# Mutating a nanobody against ChaB

The target is the cation transport regulator ChaB from the Terrabacteria group.

Target sequence: MSTADKDDLKNSEFAFPKERKEPLTDARHVRNAIARFDQVEGVSDAERDRAWQRILAAAKRYDIEVSESSWRDLAKGGKDRGAKGG

Starting nanobody, numbered sequentially along the chain: QVQLVESGGGLVQPGGSLRLSCAASGFTSRYSRGNPMGWFRQAPGQGLEAVAAIFPIIRETYYADSVKGRFTISRDNSKNTLYLQMNSLRAEDTAVYYCAAPRPYSFTDPSQYGYWGQGTLVTVSS

All structures and binding outcomes here are computed predictions, not measurements.

## The binder's CDR1 and CDR2 loops

Do p.Ser32Trp and p.Thr61Tyr leave predicted binding intact?

Yes, essentially untouched. Neither this variant nor the starting design docks convincingly, so their contacts cannot be compared. The starting design remains the baseline, the best design so far, which only an improvement replaces.

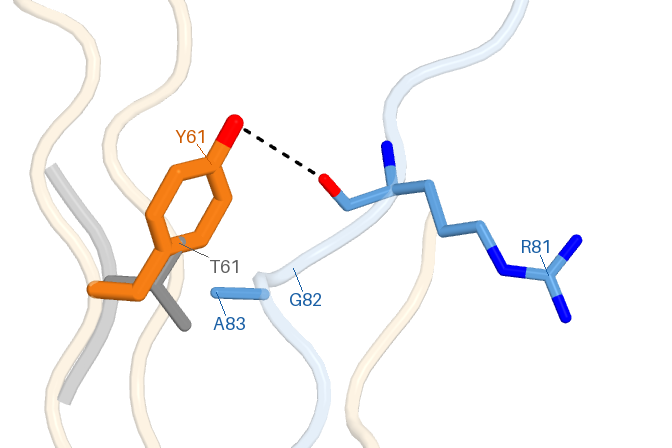
Binder p.Thr61Tyr beside target Arg81, Gly82 and Ala83, with the old side chain gray, the new one orange and target residues blue. The close-ups each come from a single predicted structure, whose polar contacts are dashed; the text counts only contacts that most of the models share.

Say we put p.Glu60Leu into CDR2. Gain, loss, or no real change in predicted binding?

Loss. A negative charge gives way to a hydrophobic side chain, but without a reliable pose, no particular contact can be blamed.

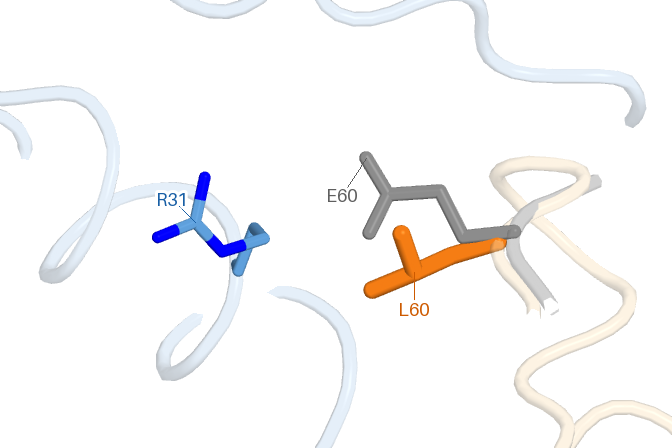
Binder p.Glu60Leu beside target Arg31.

Assuming a variant with p.Tyr31Trp and p.Ile58Thr were built, would it be expected to outbind the baseline?

Probably not; it is predicted to fall short. CDR1 gets a larger ring and CDR2 a smaller, more polar residue, but docking remains too uncertain to explain the loss.

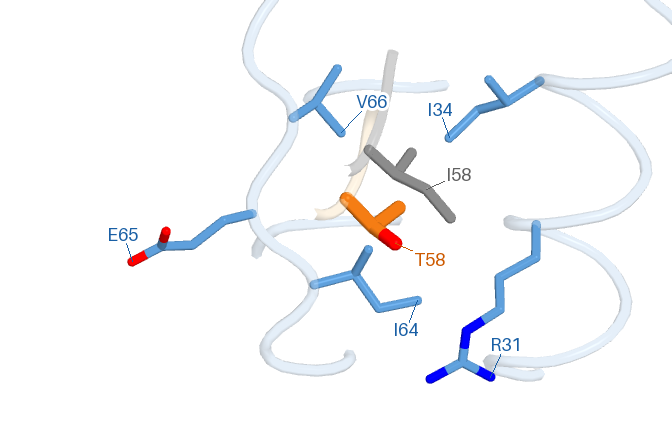
Binder p.Ile58Thr with target Arg31, Ile34, Ile64 and Val66.

## CDR3 and its neighbouring loops

Does p.Pro104Glu sacrifice predicted binding strength?

No, strength improves, and this variant becomes the baseline. The binder now has a credible pose, with Glu104 in CDR3 forming salt bridges to target Arg28 and Arg36. Matching these positive helical residues with a negative charge plausibly helps anchor the loop.

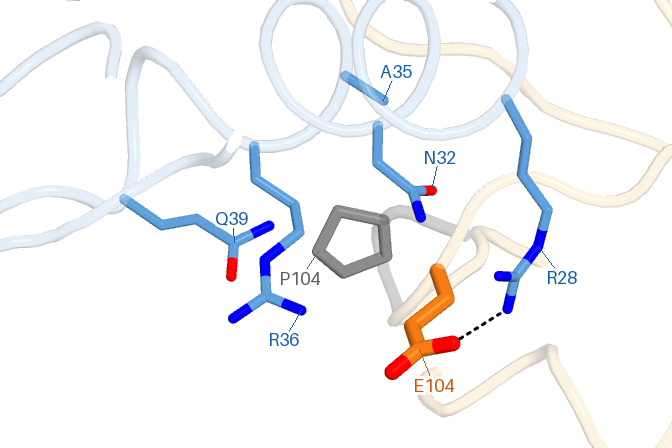
Binder p.Pro104Glu with target Arg28, Asn32 and Arg36.

Would you expect p.Gly34Ser to destabilise the complex?

No, predicted stability stays about the same. Gly34 in CDR1 only grazes target Ile34, Ala35 and Leu74, whereas serine rests against Leu74. The small side chain seems to fit without adding much, so glycine stays.

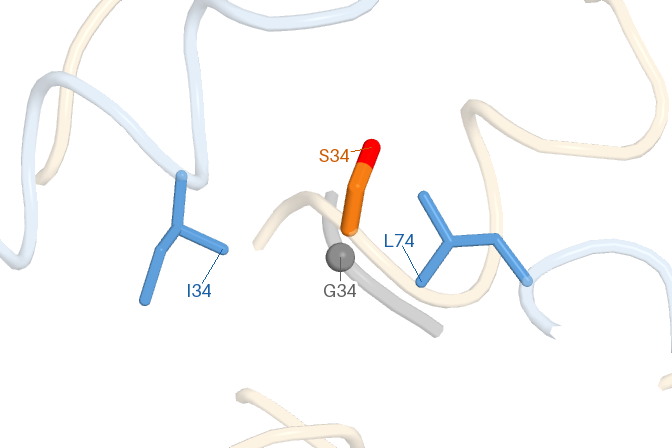
Binder p.Gly34Ser beside target Ile34 and Leu74.

Do p.Pro56Glu and p.Gly114Pro leave modelled binding intact?

Yes, and they improve it, so both are kept. In CDR2, Pro56 lies against target Asp80, while Glu56 merely brushes target Ser67. Position 114 in CDR3 makes no lasting contact either way.

The binder shifts, releasing target Asp80 and Arg81. Its Arg103 gains a backbone hydrogen bond to target Gln39, while its Glu104 and Tyr105 settle against target Arg36 and Arg28, respectively. Closer CDR3 engagement may explain the gain, though neither mutation can be credited alone.

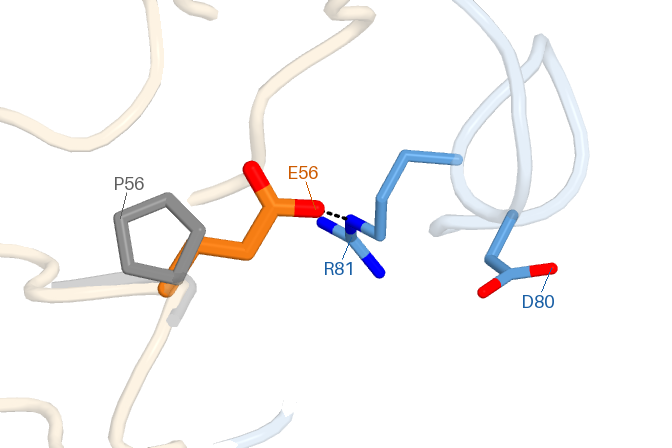
Binder p.Pro56Glu beside target Asp80 and Arg81.

## Around target Ala35 and Leu74

Say we introduce p.Pro36Ile and p.Phe55Asp. Is the prediction a gain, a loss, or no real change?

Loss. Phe55 in CDR2 covers target Arg31, Ile34 and Ala35, but aspartate holds none of them. Ile36 in CDR1 meets target Ala35 more lightly than proline does, and the shifted pose costs binder Asn35 its hydrogen bond there. Removing an aromatic ring from a largely nonpolar patch is a plausible cause, though it is not tested separately.

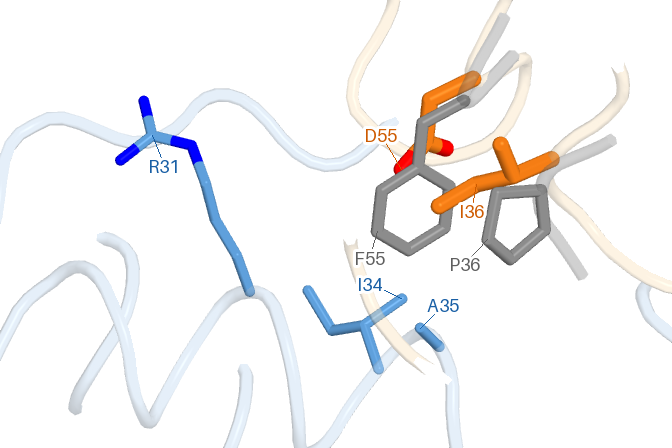
Binder p.Phe55Asp and p.Pro36Ile with target Arg31, Ile34 and Ala35.

If the p.Ser32Tyr variant were built, would you expect it to outbind the baseline?

Most likely, yes, and it is carried forward. Ser32 in CDR1 hydrogen-bonds to target Asp38 and the Leu74 backbone, yet tyrosine finds no steady partner. The benefit appears indirect: the pose shifts, binder Arg30 gains a salt bridge to target Asp38 and packing against Leu74, and binder Ser29 meets target Ala75.

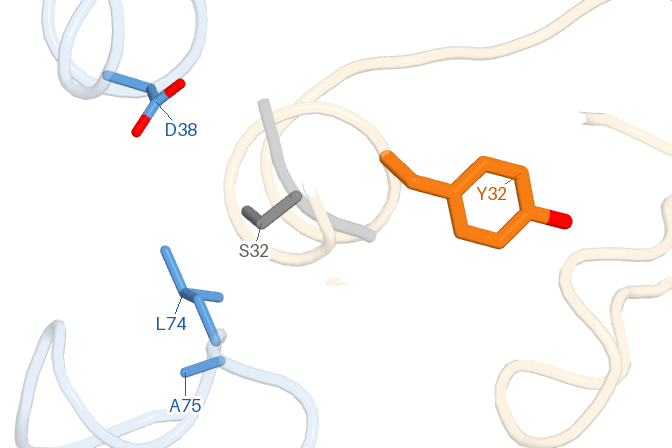
Binder p.Ser32Tyr with target Asp38, Leu74 and Ala75.

## The target's Ile64–Glu68 loop and nearby helices

Do p.Ile57Trp and p.Tyr105Gly sacrifice predicted binding strength?

Yes, a great deal, and no dependable pose remains. Ile57 in CDR2 nestles among target Ile34, Trp52, Val66 and Glu68, pairing its backbone with Ser67. Tyr105 in CDR3 lies against target Arg31 and Asn32. Tryptophan may crowd the first site and glycine may vacate the second, but their effects cannot be separated.

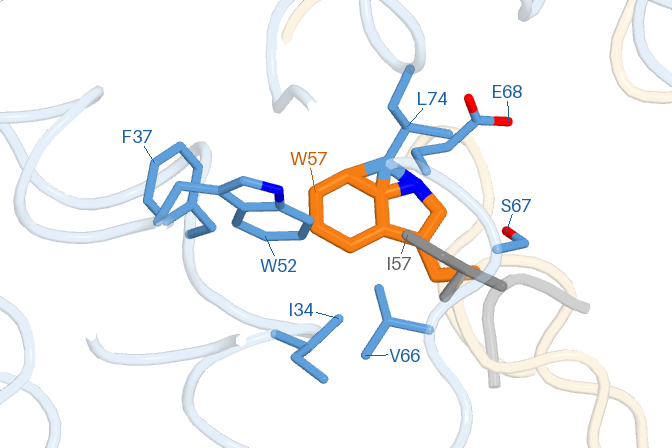
Binder p.Ile57Trp with target Ile34, Trp52, Val66 and Ser67.

Would you expect p.Ile57Val and p.Arg59Trp to destabilise the complex?

No, computed stability is much the same, and the baseline stands. Binder Val57 keeps the backbone bonds to target Ser67 and touches Glu68 and Leu74, but loses Ile34, Trp52 and Val66. Binder Trp59 trades arginine's salt bridge with target Glu65 for packing across Glu65 and Ser67. The preserved backbone pairing may explain the tolerance.

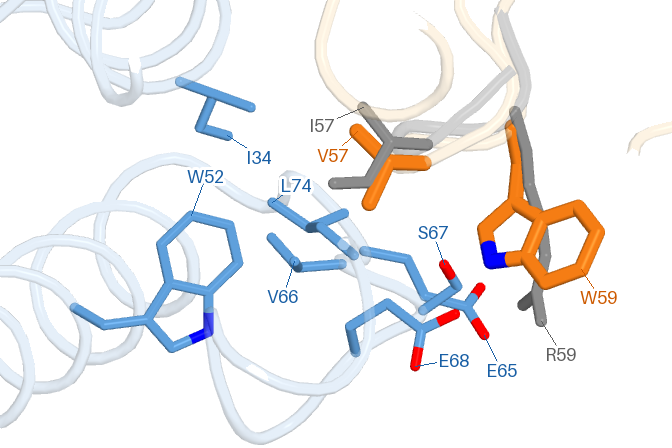
Binder p.Ile57Val and p.Arg59Trp with target Glu65, Ser67, Glu68 and Leu74.

Do p.Gly34Ile and p.Glu56Phe leave predicted binding intact?

No, they impair it. The new isoleucine presses on target Leu74, which glycine only skims, while phenylalanine loses glutamate's faint contact with target Ser67. Binder Ser29, Arg33 and Ile57 each lose a contact, although Ile58 gains one. Added bulk may be displacing neighbours.

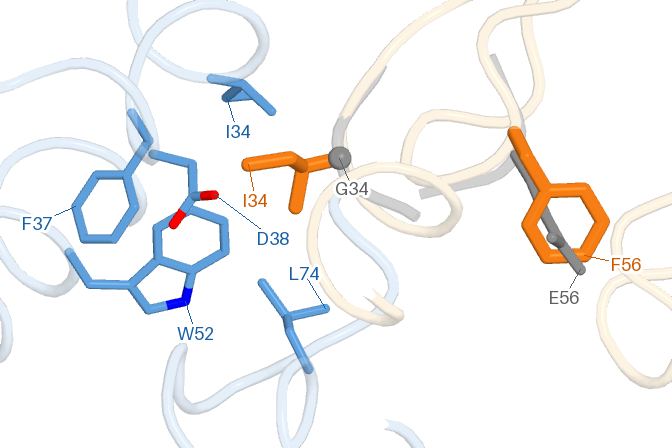
Binder p.Gly34Ile and p.Glu56Phe with target Ile34, Trp52 and Leu74.

## The interface rim and surrounding loops

Say we combine p.Ser29Leu with p.Glu60Asp. Gain, loss, or no real change in modelled binding?

Loss. Ser29 in CDR1 hydrogen-bonds to the target backbone at Leu74 and Lys76, whereas leucine only leans on Ala75 and Gly77. The shorter Asp60 in CDR2 retains the salt bridge to target Arg31 but loses glutamate's packing there. Either change could be responsible.

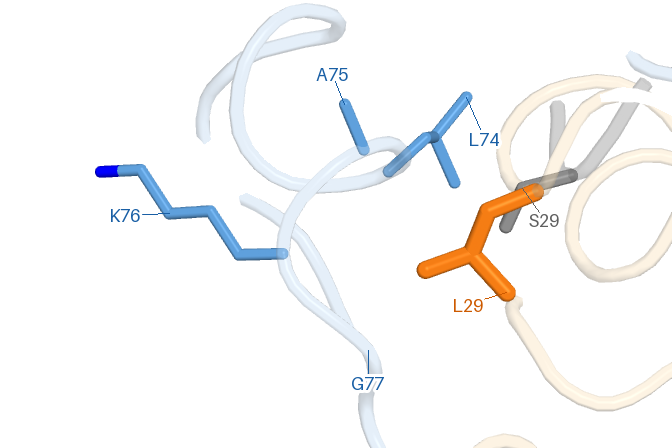
Binder p.Ser29Leu with target Leu74, Ala75, Lys76 and Gly77.

Assuming p.Ser106Thr and p.Gln112Leu were made together, would predicted binding beat the baseline's?

Most likely, yes, and both join the baseline. Neither CDR3 position steadily touches the target before or after, so the contacts do not explain this gain.

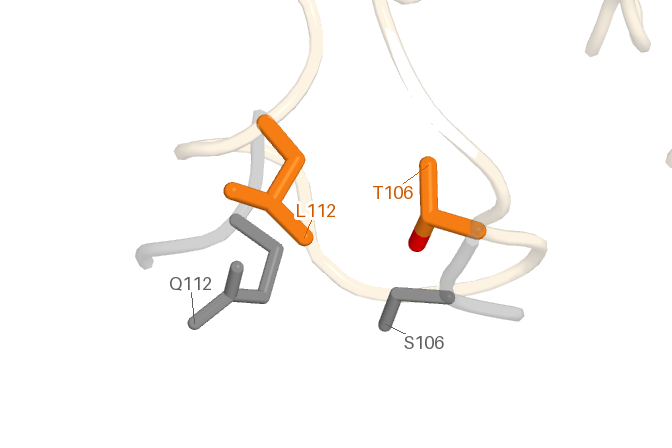
Binder p.Ser106Thr and p.Gln112Leu, with no target residue close enough to draw.

Do p.Ser29Asn and p.Glu104His cost computed binding strength?

Yes, strength is lost. Binder Asn29 stays against target Ala75 but lacks serine's hydrogen bonds to the Leu74 and Gly77 backbone. Binder Glu104 lies against target Arg36, whereas histidine hydrogen-bonds to target Asn32 instead. Losing a negative charge near arginines could hurt, but this pair alone cannot show it.

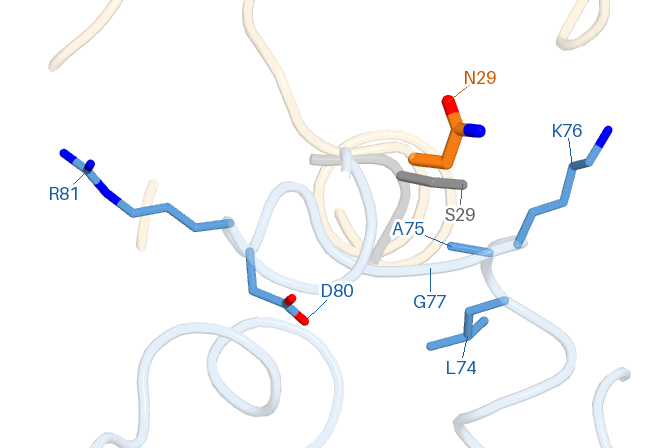
Binder p.Ser29Asn with target Leu74, Ala75 and Gly77.

Would you expect p.Asn35Trp and p.Ile58Trp to destabilise the complex?

Yes, the predicted loss is severe, and the binder no longer docks convincingly. Asn35 in CDR1 hydrogen-bonds to the backbone of target Ala35, and Ile58 in CDR2 fits against target Arg31 and Ile64. One or both sites probably lack room for tryptophan.

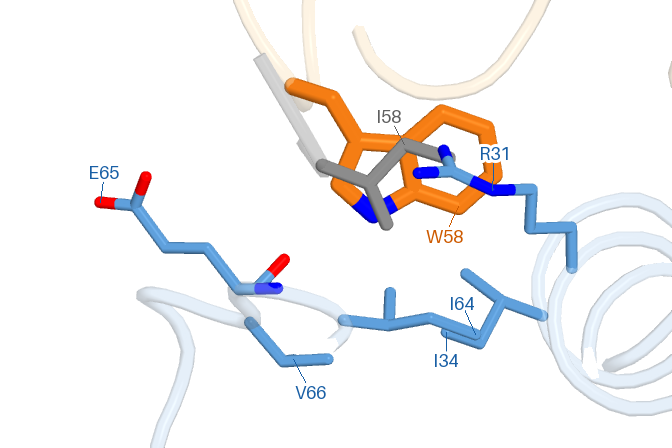
Binder p.Ile58Trp with target Arg31, Ile34 and Ile64.

Does p.Ser29Asn alone leave predicted binding intact?

Yes, essentially untouched, and the baseline keeps serine. Asparagine replaces the hydrogen bonds to target Leu74 and Gly77 with one to the Ala75 backbone, and also touches Gly78. This tolerance points to p.Glu104His as the likelier cause of their joint loss.

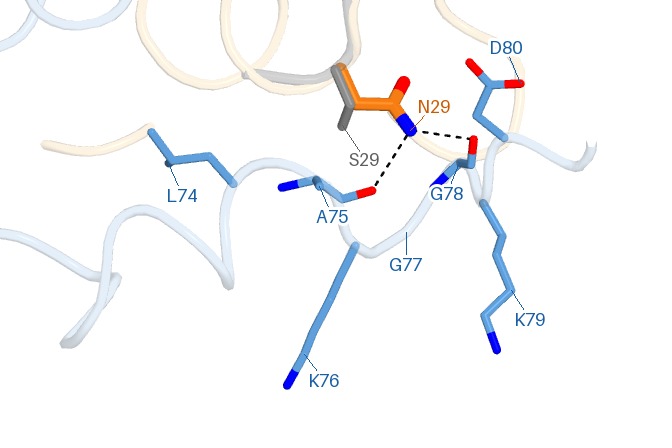
Binder p.Ser29Asn with target Leu74, Ala75, Gly77 and Gly78.

## The target's Arg28–Asp38 face

Say we place p.Ile57Lys in CDR2. Is the expected result a gain, a loss, or no real change?

Loss. Lysine keeps the backbone bonds to target Ser67 and gains a salt bridge to Asp38, but gives up packing against Trp52, Val66, Glu68 and Leu74. As the pose shifts, binder Arg30 and Arg33 lose their salt bridges to target Asp38 and Glu68. One new charge pair apparently cannot repay all that.

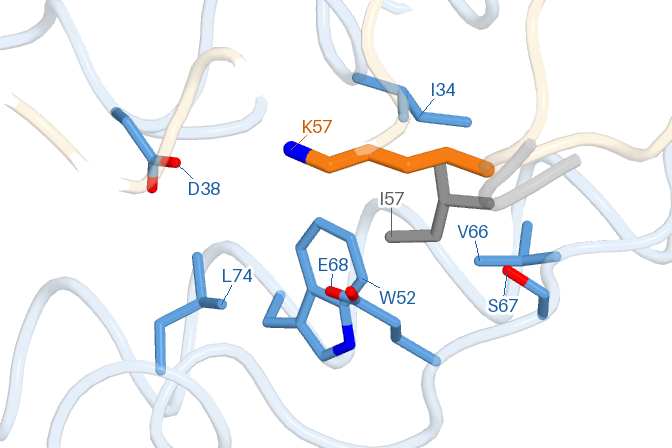
Binder p.Ile57Lys with target Ile34, Asp38, Trp52 and Ser67.

If built, would the p.Tyr105Phe variant be expected to outbind the baseline?

Probably not; they are predicted to be even, so tyrosine stays. Both CDR3 residues lie against target Arg28, Arg31 and Asn32 and make a backbone hydrogen bond to Asn32. The hydroxyl therefore seems dispensable.

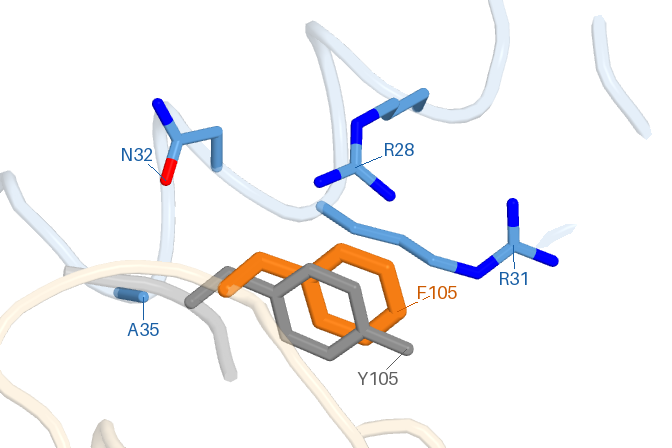
Binder p.Tyr105Phe with target Arg28, Arg31, Asn32 and Ala35.

Do p.Arg33Gln and p.Gly34Phe sacrifice modelled binding strength?

Yes, they do. Unlike glycine, Phe34 in CDR1 packs broadly against target Ile34, Phe37, Asp38, Trp52 and Leu74. However, the neutral binder Gln33 loses arginine's salt bridge to target Glu68, and binder Ser29, Arg30 and Ile57 each lose a contact. Lost charge, crowding or both may outweigh the new packing.

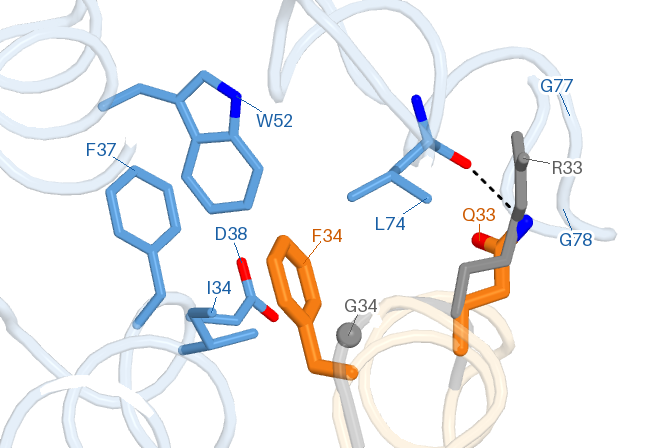
Binder p.Gly34Phe and p.Arg33Gln with target Ile34, Phe37, Asp38, Trp52 and Leu74.

## The whole interface

The best design carries p.Ser32Tyr, p.Pro56Glu, p.Pro104Glu, p.Ser106Thr, p.Gln112Leu and p.Gly114Pro. It is predicted to bind far better than the starting nanobody, with moderate confidence in its interface.

Final sequence: QVQLVESGGGLVQPGGSLRLSCAASGFTSRYYRGNPMGWFRQAPGQGLEAVAAIFEIIRETYYADSVKGRFTISRDNSKNTLYLQMNSLRAEDTAVYYCAAPREYTFTDPSLYPYWGQGTLVTVSS

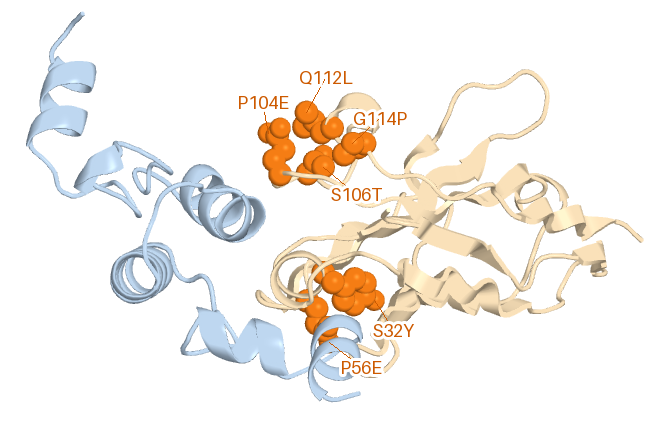
The final complex, with the target pale blue, the binder pale orange and mutated side chains as orange spheres.

In CDR2, the predictions favour hydrophobic residues around target Ile34 and the Ile64–Glu68 loop: aromatic Phe55 and aliphatic Ile57 and Ile58, with the backbone at 57 paired to target Ser67. Valine at 57 is tolerated alongside p.Arg59Trp. In CDR3, either tyrosine or phenylalanine suits position 105.

Around this core, they favour complementary charges: binder Glu60 and Glu104 near target Arg31 and Arg36, and binder Arg30 and Arg33 opposite target Asp38 and Glu68. Small polar residues at binder positions 29 and 35 hydrogen-bond to the target backbone, and binder Arg103 engages target Gln39.

The predictions disfavour lysine at binder position 57 and leucine at 60. Less certainly, because the evidence comes from paired mutations, they also disfavour histidine at 104, removing the rings at 55 or 105, tryptophan at 35, 57 or 58, and bulk at 34, where glycine or serine is enough.